Side-chain changes in a minibinder against a RelE/ParE family toxin

The target was a type II toxin-antitoxin system RelE/ParE family toxin from Verrucomicrobiota.

Target sequence: MDRRLVWTEKASGDIEATVRYIARRDPGAAARMGLGIYDRAQILLTQPEAGTILDEQRDGGWRKLIFRRWKIVYAIRGDAVIVGRVWPAAMGEADMQTPL

Starting binder: NKAIEELRAKVYEFKEKAKKRKKTFDMVKEIIKDFDKEDDISLFEKLAYTLLRLKIKFSQQGDEELAKEAKELIIELIEIEDQ

Predicted starting complex, target first:
């Protein structure tokens, strides 16, 4: 059964901002980081529960998957894995009530 | 650099490849418009950013073949830097 990875507008914007910031100083590192974030998230197509629960107080089952210094914040919805945010790992908890 | 210019040309090819679906075509047009902006950003930096945007947006729209093509171009860009 094929699962889909869906990147919300907020998640896409998070990656774009990250890549643009890095690219101003090191375009090659930016390409590697952006592709790396994307490739890391692909594991969720076969291991959707690989990430840990983001906030146990919140319904909806948001999870986080760590890649280098980033949190890939996602939820499982039927046959889709929805990536809602991509945050620096050192930053505080994101507001996941309305990730989109 | 000839390899970099070839990647630049491939960015523009996505418009033609996206014509099957109006939503996809309109999205590619906007990304290329942004890519074409006259600025001080190096071609390498613009390619890295633009190809990643294309990869993500194609995946969001379910255009998996186009998403795969954009990813392959990102890999080519990284390999050019390693030379």
């Amino acid at each position: 059964m094929d699962r889909r990875l869906v990147w919300t507008e907020k998640a896409s914007g998070d990656i774009e901002a990250t890549v643009r910031y890095i690219a101003r100083r090191d375009p090659g590192a930016a390409a590697r980081m952006g592709l790396g974030i994307y490739d890391r998230a692909q594991i969720l197509l076969t291991q959707p529960e690989a990430g840990t629960i983001l906030d146990e107080q919140r319904d909806g089952g948001w999870r986080k998957l760590i890649f280098r210094r980033w949190k890939i914040v996602y939820a499982i919805r039927g046959d889709a894995v929805i990536v809602g945010r991509v945050w620096p790992a050192a930053m505080g908890e994101a507001d996941m009530q309305t990730p989109l | 650099n000839k390899a970099i210019e070839e990647l630049r040309a491939k960015v523009y090819e996505f418009k033609e490849k996206a014509k099957k679906r109006k939503k996809t075509f309109d999205m590619v047009k906007e990304i290329i418009k942004d890519f074409d902006k006259e600025d001080d950003i190096s071609l390498f930096e613009k390619l890295a950013y633009t190809l990643l945007r294309l990869k993500i947006k194609f995946s969001q729209q379910g255009d998996e073949e186009l998403a795969k093509e954009a990813k392959e171009l990102i890999i080519e860009l990284i390999e050019i830097e390693d030379q």

All structures and outcomes here were computed predictions, and none was confirmed by experiment.

With K71R, the binder's predicted engagement with the target was preserved relative to the template, the best design so far. In binder helix 4, arginine lay against target Leu35 and formed a salt bridge with Asp39, just as lysine had. Both offer a long stem and a positive tip. The template kept Lys71.

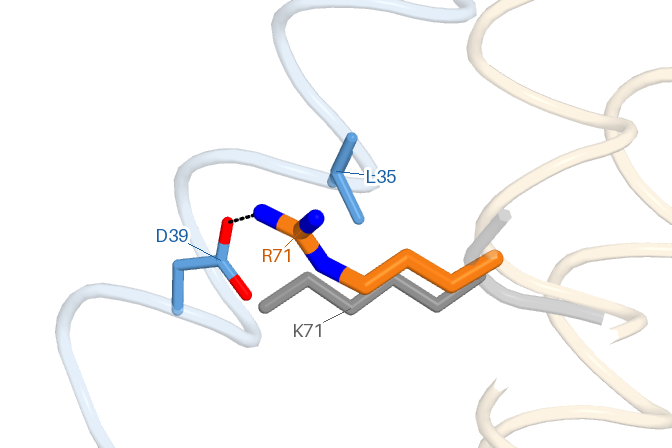
K71R beside target Leu35 and Asp39, with the old side chain gray, the new one orange and target residues blue. The close-ups each come from a single predicted structure, whose polar contacts are dashed; the text counts only contacts that most of the models share.

Together, R53F, I56N and K71M were predicted to hurt binding, and were dropped. They removed the charges paired with target Glu16 and Asp39 and put a polar amide where binder Ile56, in helix 3, had met target Trp7 and Ile15. The candidate could not be placed reliably, and no single change could be blamed.

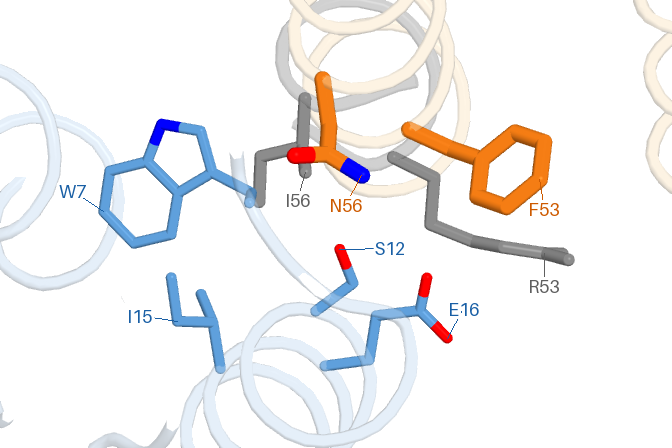
I56N and R53F, overlaid on the template's pose, with target Trp7, Ser12, Ile15 and Glu16.

For the candidate combining L52Y, R53Y and I56Q, predicted affinity fell, and the template stood. Binder Leu52, in helix 3, had rested on target Ile15, Val19 and Gly34. A bulky ring there or an amide at 56 may have suited this nonpolar surface poorly, but the pose was uncertain and the effects inseparable.

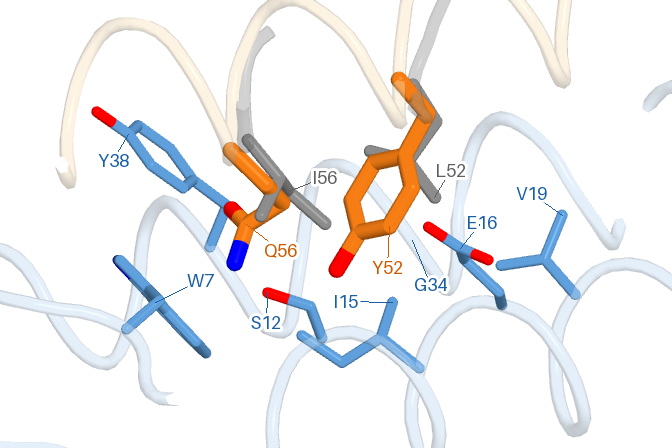
L52Y and I56Q, overlaid on the template's pose, near target Trp7, Ile15, Val19 and Gly34.

If the binder took on S59G, its engagement was expected to hold steady. Glycine lacks the hydroxyl through which binder Ser59, in helix 3, had hydrogen-bonded to target Tyr38. That bond seemed to matter little, although the candidate's pose was doubtful. Serine stayed.

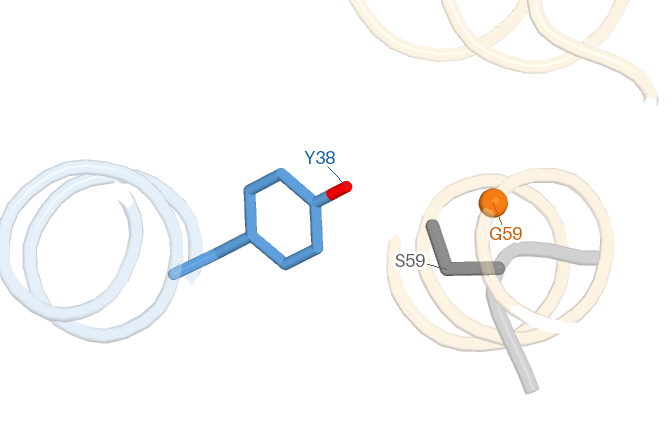
S59G beside target Tyr38.

The L52D change was predicted to hurt binding and was discarded. No dependable pose emerged, but aspartate probably paid a price for shedding water against target Ile15, Val19 and Gly34, whose side chains offer no partner for a charge.

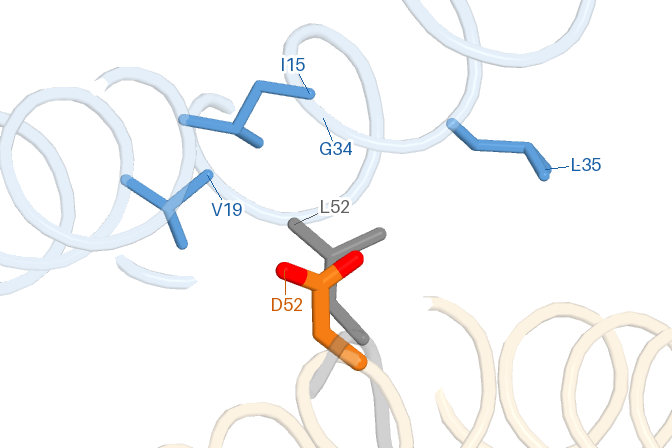
L52D, overlaid on the template's pose, with target Ile15, Val19, Gly34 and Leu35.

For L52I, predicted affinity rose, and this candidate became the template. Isoleucine kept target Val19 and Gly34 and exchanged Ile15 for Ala31. Binder Glu45, Ala48 and Gln60 gained contacts with target Arg24, Pro27 and Glu9, respectively, while binder Phe44 lost target Gly28. Branching closer to the backbone may have seated helix 3 better while keeping the site nonpolar.

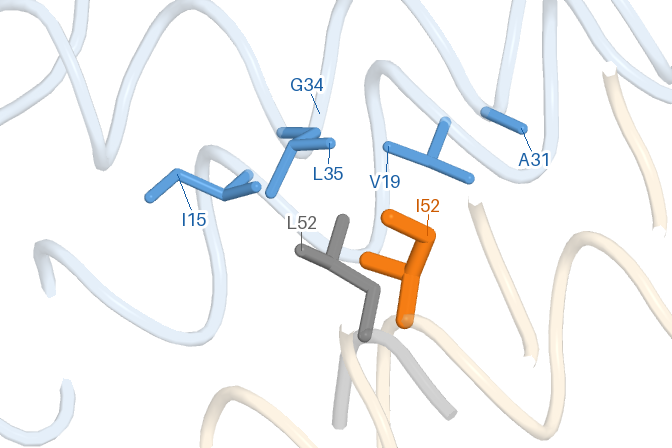
L52I among target Ile15, Val19, Ala31, Gly34 and Leu35.

With I52D, I56L and E81L together, engagement was predicted to be severely impaired, and none was kept. Binder position 52 again carried a charge, Ile56 was reshaped beside target Ser12 and Ile15, and Glu81, in helix 4, gave up its salt bridge to target Arg32. The aspartate was a plausible suspect, but its share was unknown and the pose unresolved.

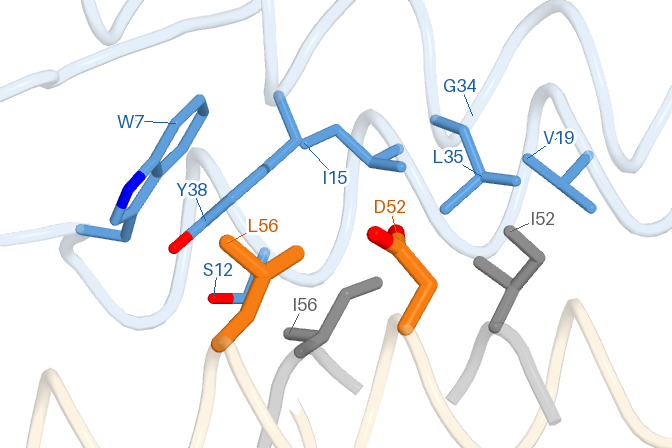
I52D and I56L near target Trp7, Ser12, Ile15, Val19 and Gly34.

The R53I change was neutral for predicted binding. Isoleucine still touched target Glu16 from helix 3 but could not form arginine's salt bridge, while a new one appeared between binder Asp34 and target Arg20. The original pairing was apparently dispensable or compensated for. The template retained Arg53.

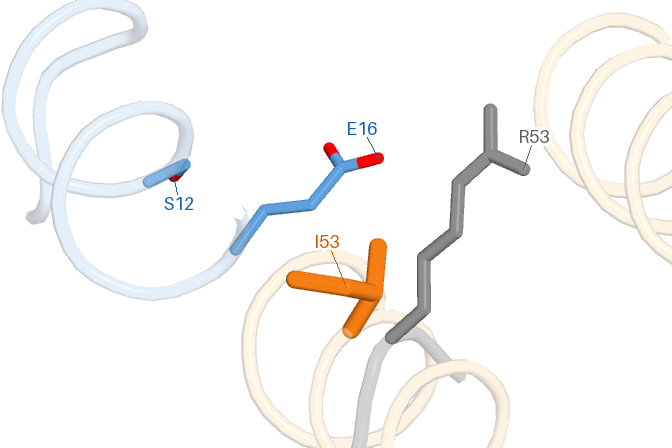
R53I beside target Ser12 and Glu16.

For Y49R, predicted affinity fell, so tyrosine remained. Binder Tyr49, in helix 3, had lain across target Glu16 and Arg20. Arginine might have paired with the glutamate, but it removed a broad ring and brought a like charge toward Arg20. Without a trustworthy pose, either explanation was tentative.

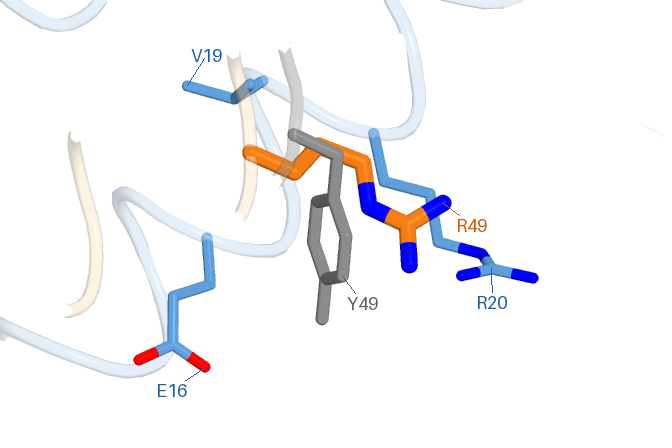
Y49R near target Glu16, Val19 and Arg20.

If the binder took on I74L, its engagement was expected to weaken, and the change was set aside. Binder Ile74, in helix 4, had fitted against target Ala31 and Leu35. Leucine is equally large and similarly hydrophobic, so shape probably mattered, though its placement was uncertain.

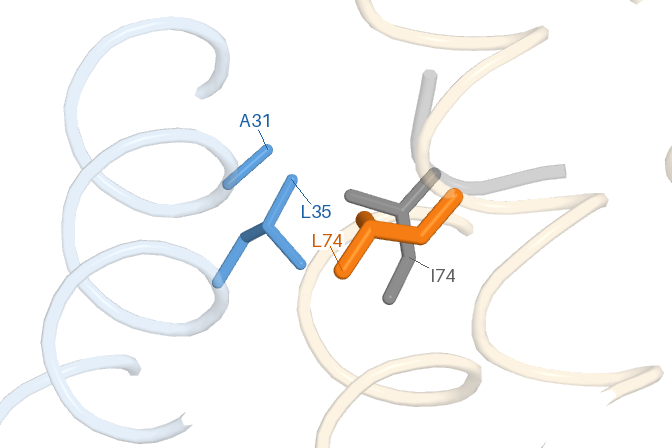
I74L beside target Ala31 and Leu35.

The I56K change hurt predicted binding greatly and was rejected. Binder Ile56 had covered target Ser12 and Ile15. No reliable pose was found for lysine, but a charge in place of compact hydrocarbon probably disrupted this packing, despite the acidic target residues nearby.

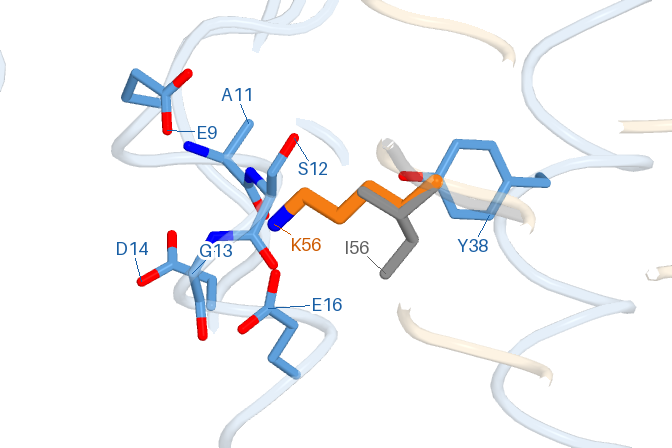
I56K, overlaid on the template's pose, near target Glu9, Ser12, Asp14, Glu16 and Tyr38.

For G62Q, predicted affinity rose, giving a new template. Glycine, in the binder loop after helix 3, had made no lasting contact, whereas glutamine grazed target Arg4, Leu5 and Val6. Binder Ile56 gained target Glu16, while binder Glu45 and Gln60 lost packing against target Arg24 and Trp7. Such light contacts did not clearly explain the gain; replacing glycine may also have stiffened the loop.

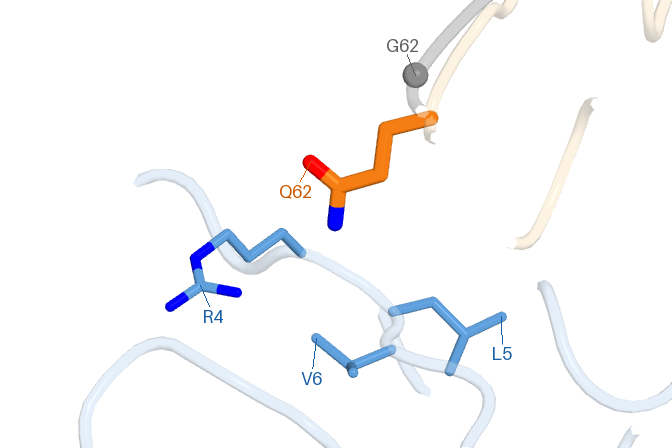
G62Q beside target Arg4, Leu5 and Val6.

With F44A, E45Q and K55L, all in helix 3, engagement was predicted to be greatly enhanced, and the three entered the template. Alanine still reached target Pro27, glutamine kept target Ala23 and traded Pro27 for Arg24, and leucine settled against target Tyr38, which lysine had only brushed.

Elsewhere, binder Glu38 formed a salt bridge with target Arg20, and binder Ile56 and Gln60 regained packing against target Trp7. Binder Tyr49 lost a hydrogen bond to target Arg20, and binder Ile52 and Ile56 lost target Ala31 and Glu16, respectively. Leucine is a natural partner for an aromatic ring, but no candidate isolated any of the three changes.

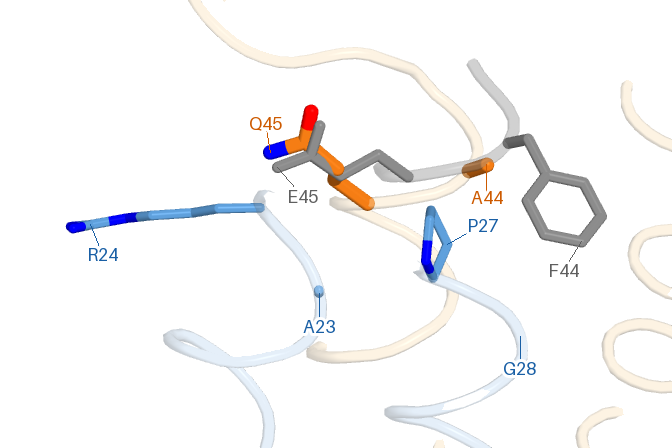
E45Q and F44A near target Ala23, Arg24, Pro27 and Gly28.

The D82K change was predicted to be neutral and was not adopted. At the end of helix 4, aspartate had formed a salt bridge with target Arg32, whereas lysine found no steady partner. The bridge from binder Glu38 to target Arg20 also vanished. Both were perhaps too exposed to water to contribute much.

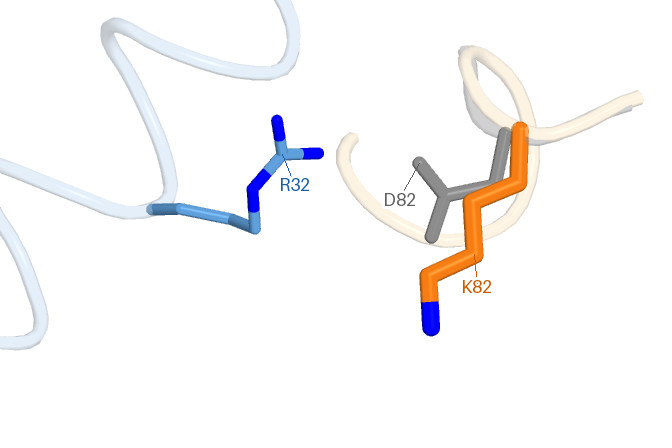
D82K beside target Arg32.

For K71R, now made on the updated template, predicted affinity stayed level. Arginine again reproduced lysine's contacts with target Leu35 and Asp39, and lysine was kept.

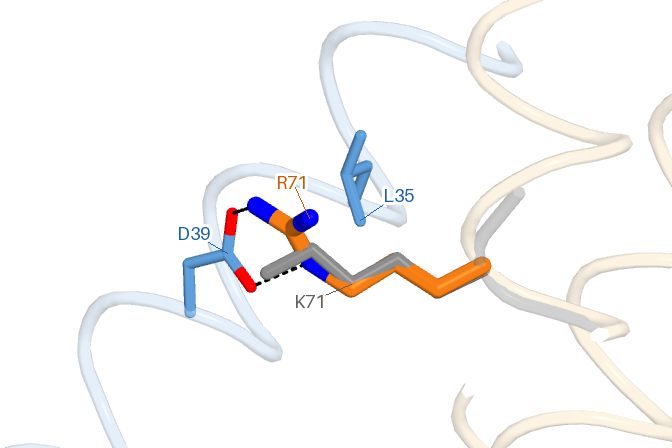
K71R with target Leu35 and Asp39.

If the binder took on A48L, its engagement was expected to suffer, so alanine stayed. This helix 3 residue had touched target Pro27; leucine reached Val19, Ala30 and Ala31 instead. Binder Tyr49 gained target Val19 and Ala23, but binder Ala44 and Gln45 lost their hold on target Pro27, Ala23 and Arg24. The added bulk probably pried that end of the helix away.

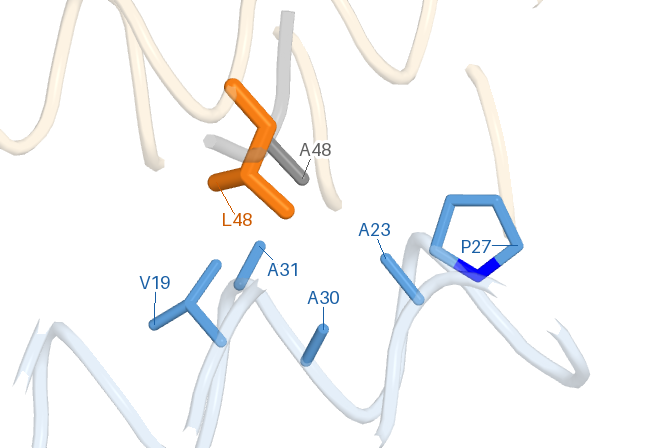
A48L among target Val19, Ala23, Pro27, Ala30 and Ala31.

The R53K change made little difference to predicted binding and was not carried forward. Arginine in this template leaned on target Glu16 without a salt bridge, and lysine merely skimmed it. As with isoleucine, the position appeared tolerant.

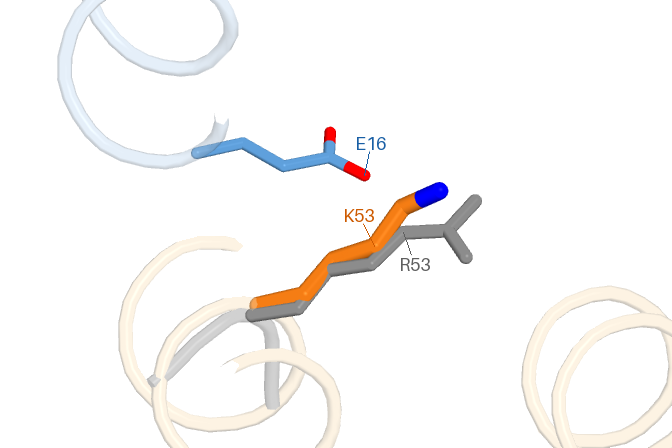
R53K beside target Glu16.

For Q62D, predicted affinity stayed level, and glutamine remained. Glutamine had rested on target Arg4, but the shorter aspartate held no contact despite its complementary charge. Binder Tyr49 and Ile56 also lost target Glu16 and Ser12, respectively. This suggested that the earlier gain owed more to replacing glycine than to touching Arg4.

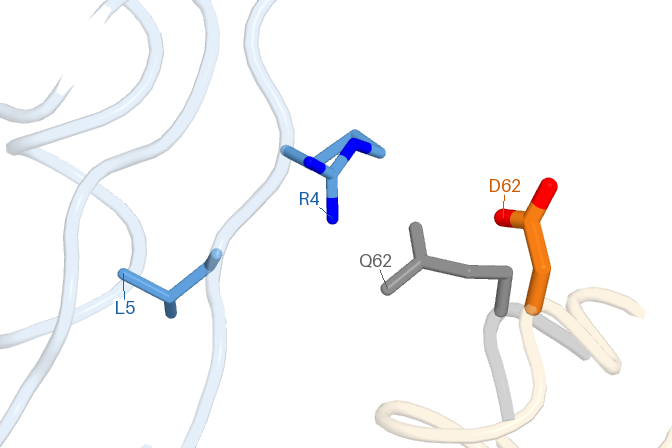
Q62D near target Arg4 and Leu5.

The best design carried F44A, E45Q, L52I, K55L and G62Q, and was predicted to bind far better than the starting binder, with a confidently modelled interface.

Final binder: NKAIEELRAKVYEFKEKAKKRKKTFDMVKEIIKDFDKEDDISLAQKLAYTLIRLLIKFSQQQDEELAKEAKELIIELIEIEDQ

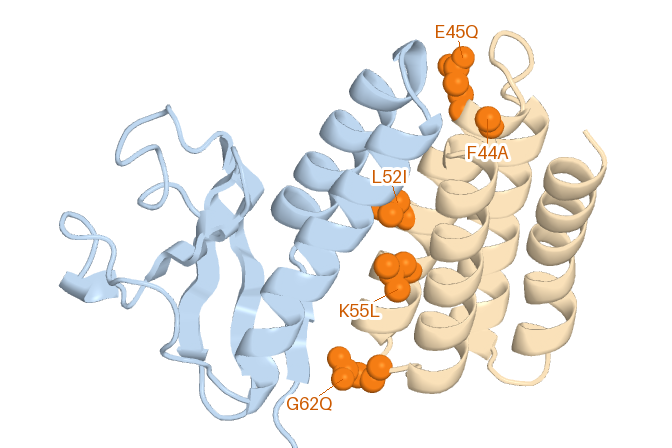
The final complex, with the target pale blue, the binder pale orange and side chains differing from the start as orange spheres.

For this target, the predictions favored a closely fitted nonpolar center on binder helices 3 and 4: Ile52 against target Val19 and Gly34, Ile56 against target Trp7, Ser12 and Ile15, and Ile74 against target Ala31 and Leu35. Beside these, they favored a small residue at binder position 48 facing target Pro27, and a tyrosine at 49 across target Glu16 and Arg20. Binder Ala44, Gln45 and Leu55 were favored as a set, and either glutamine or aspartate served at 62.

Binder positions 53, 71 and 82 tolerated the single changes tried, though 71 was only tested alone with its positive charge intact. The predictions argued against aspartate at 52, lysine at 56, arginine at 49, extra bulk at 48, and even the modest reshaping of isoleucine to leucine at 74.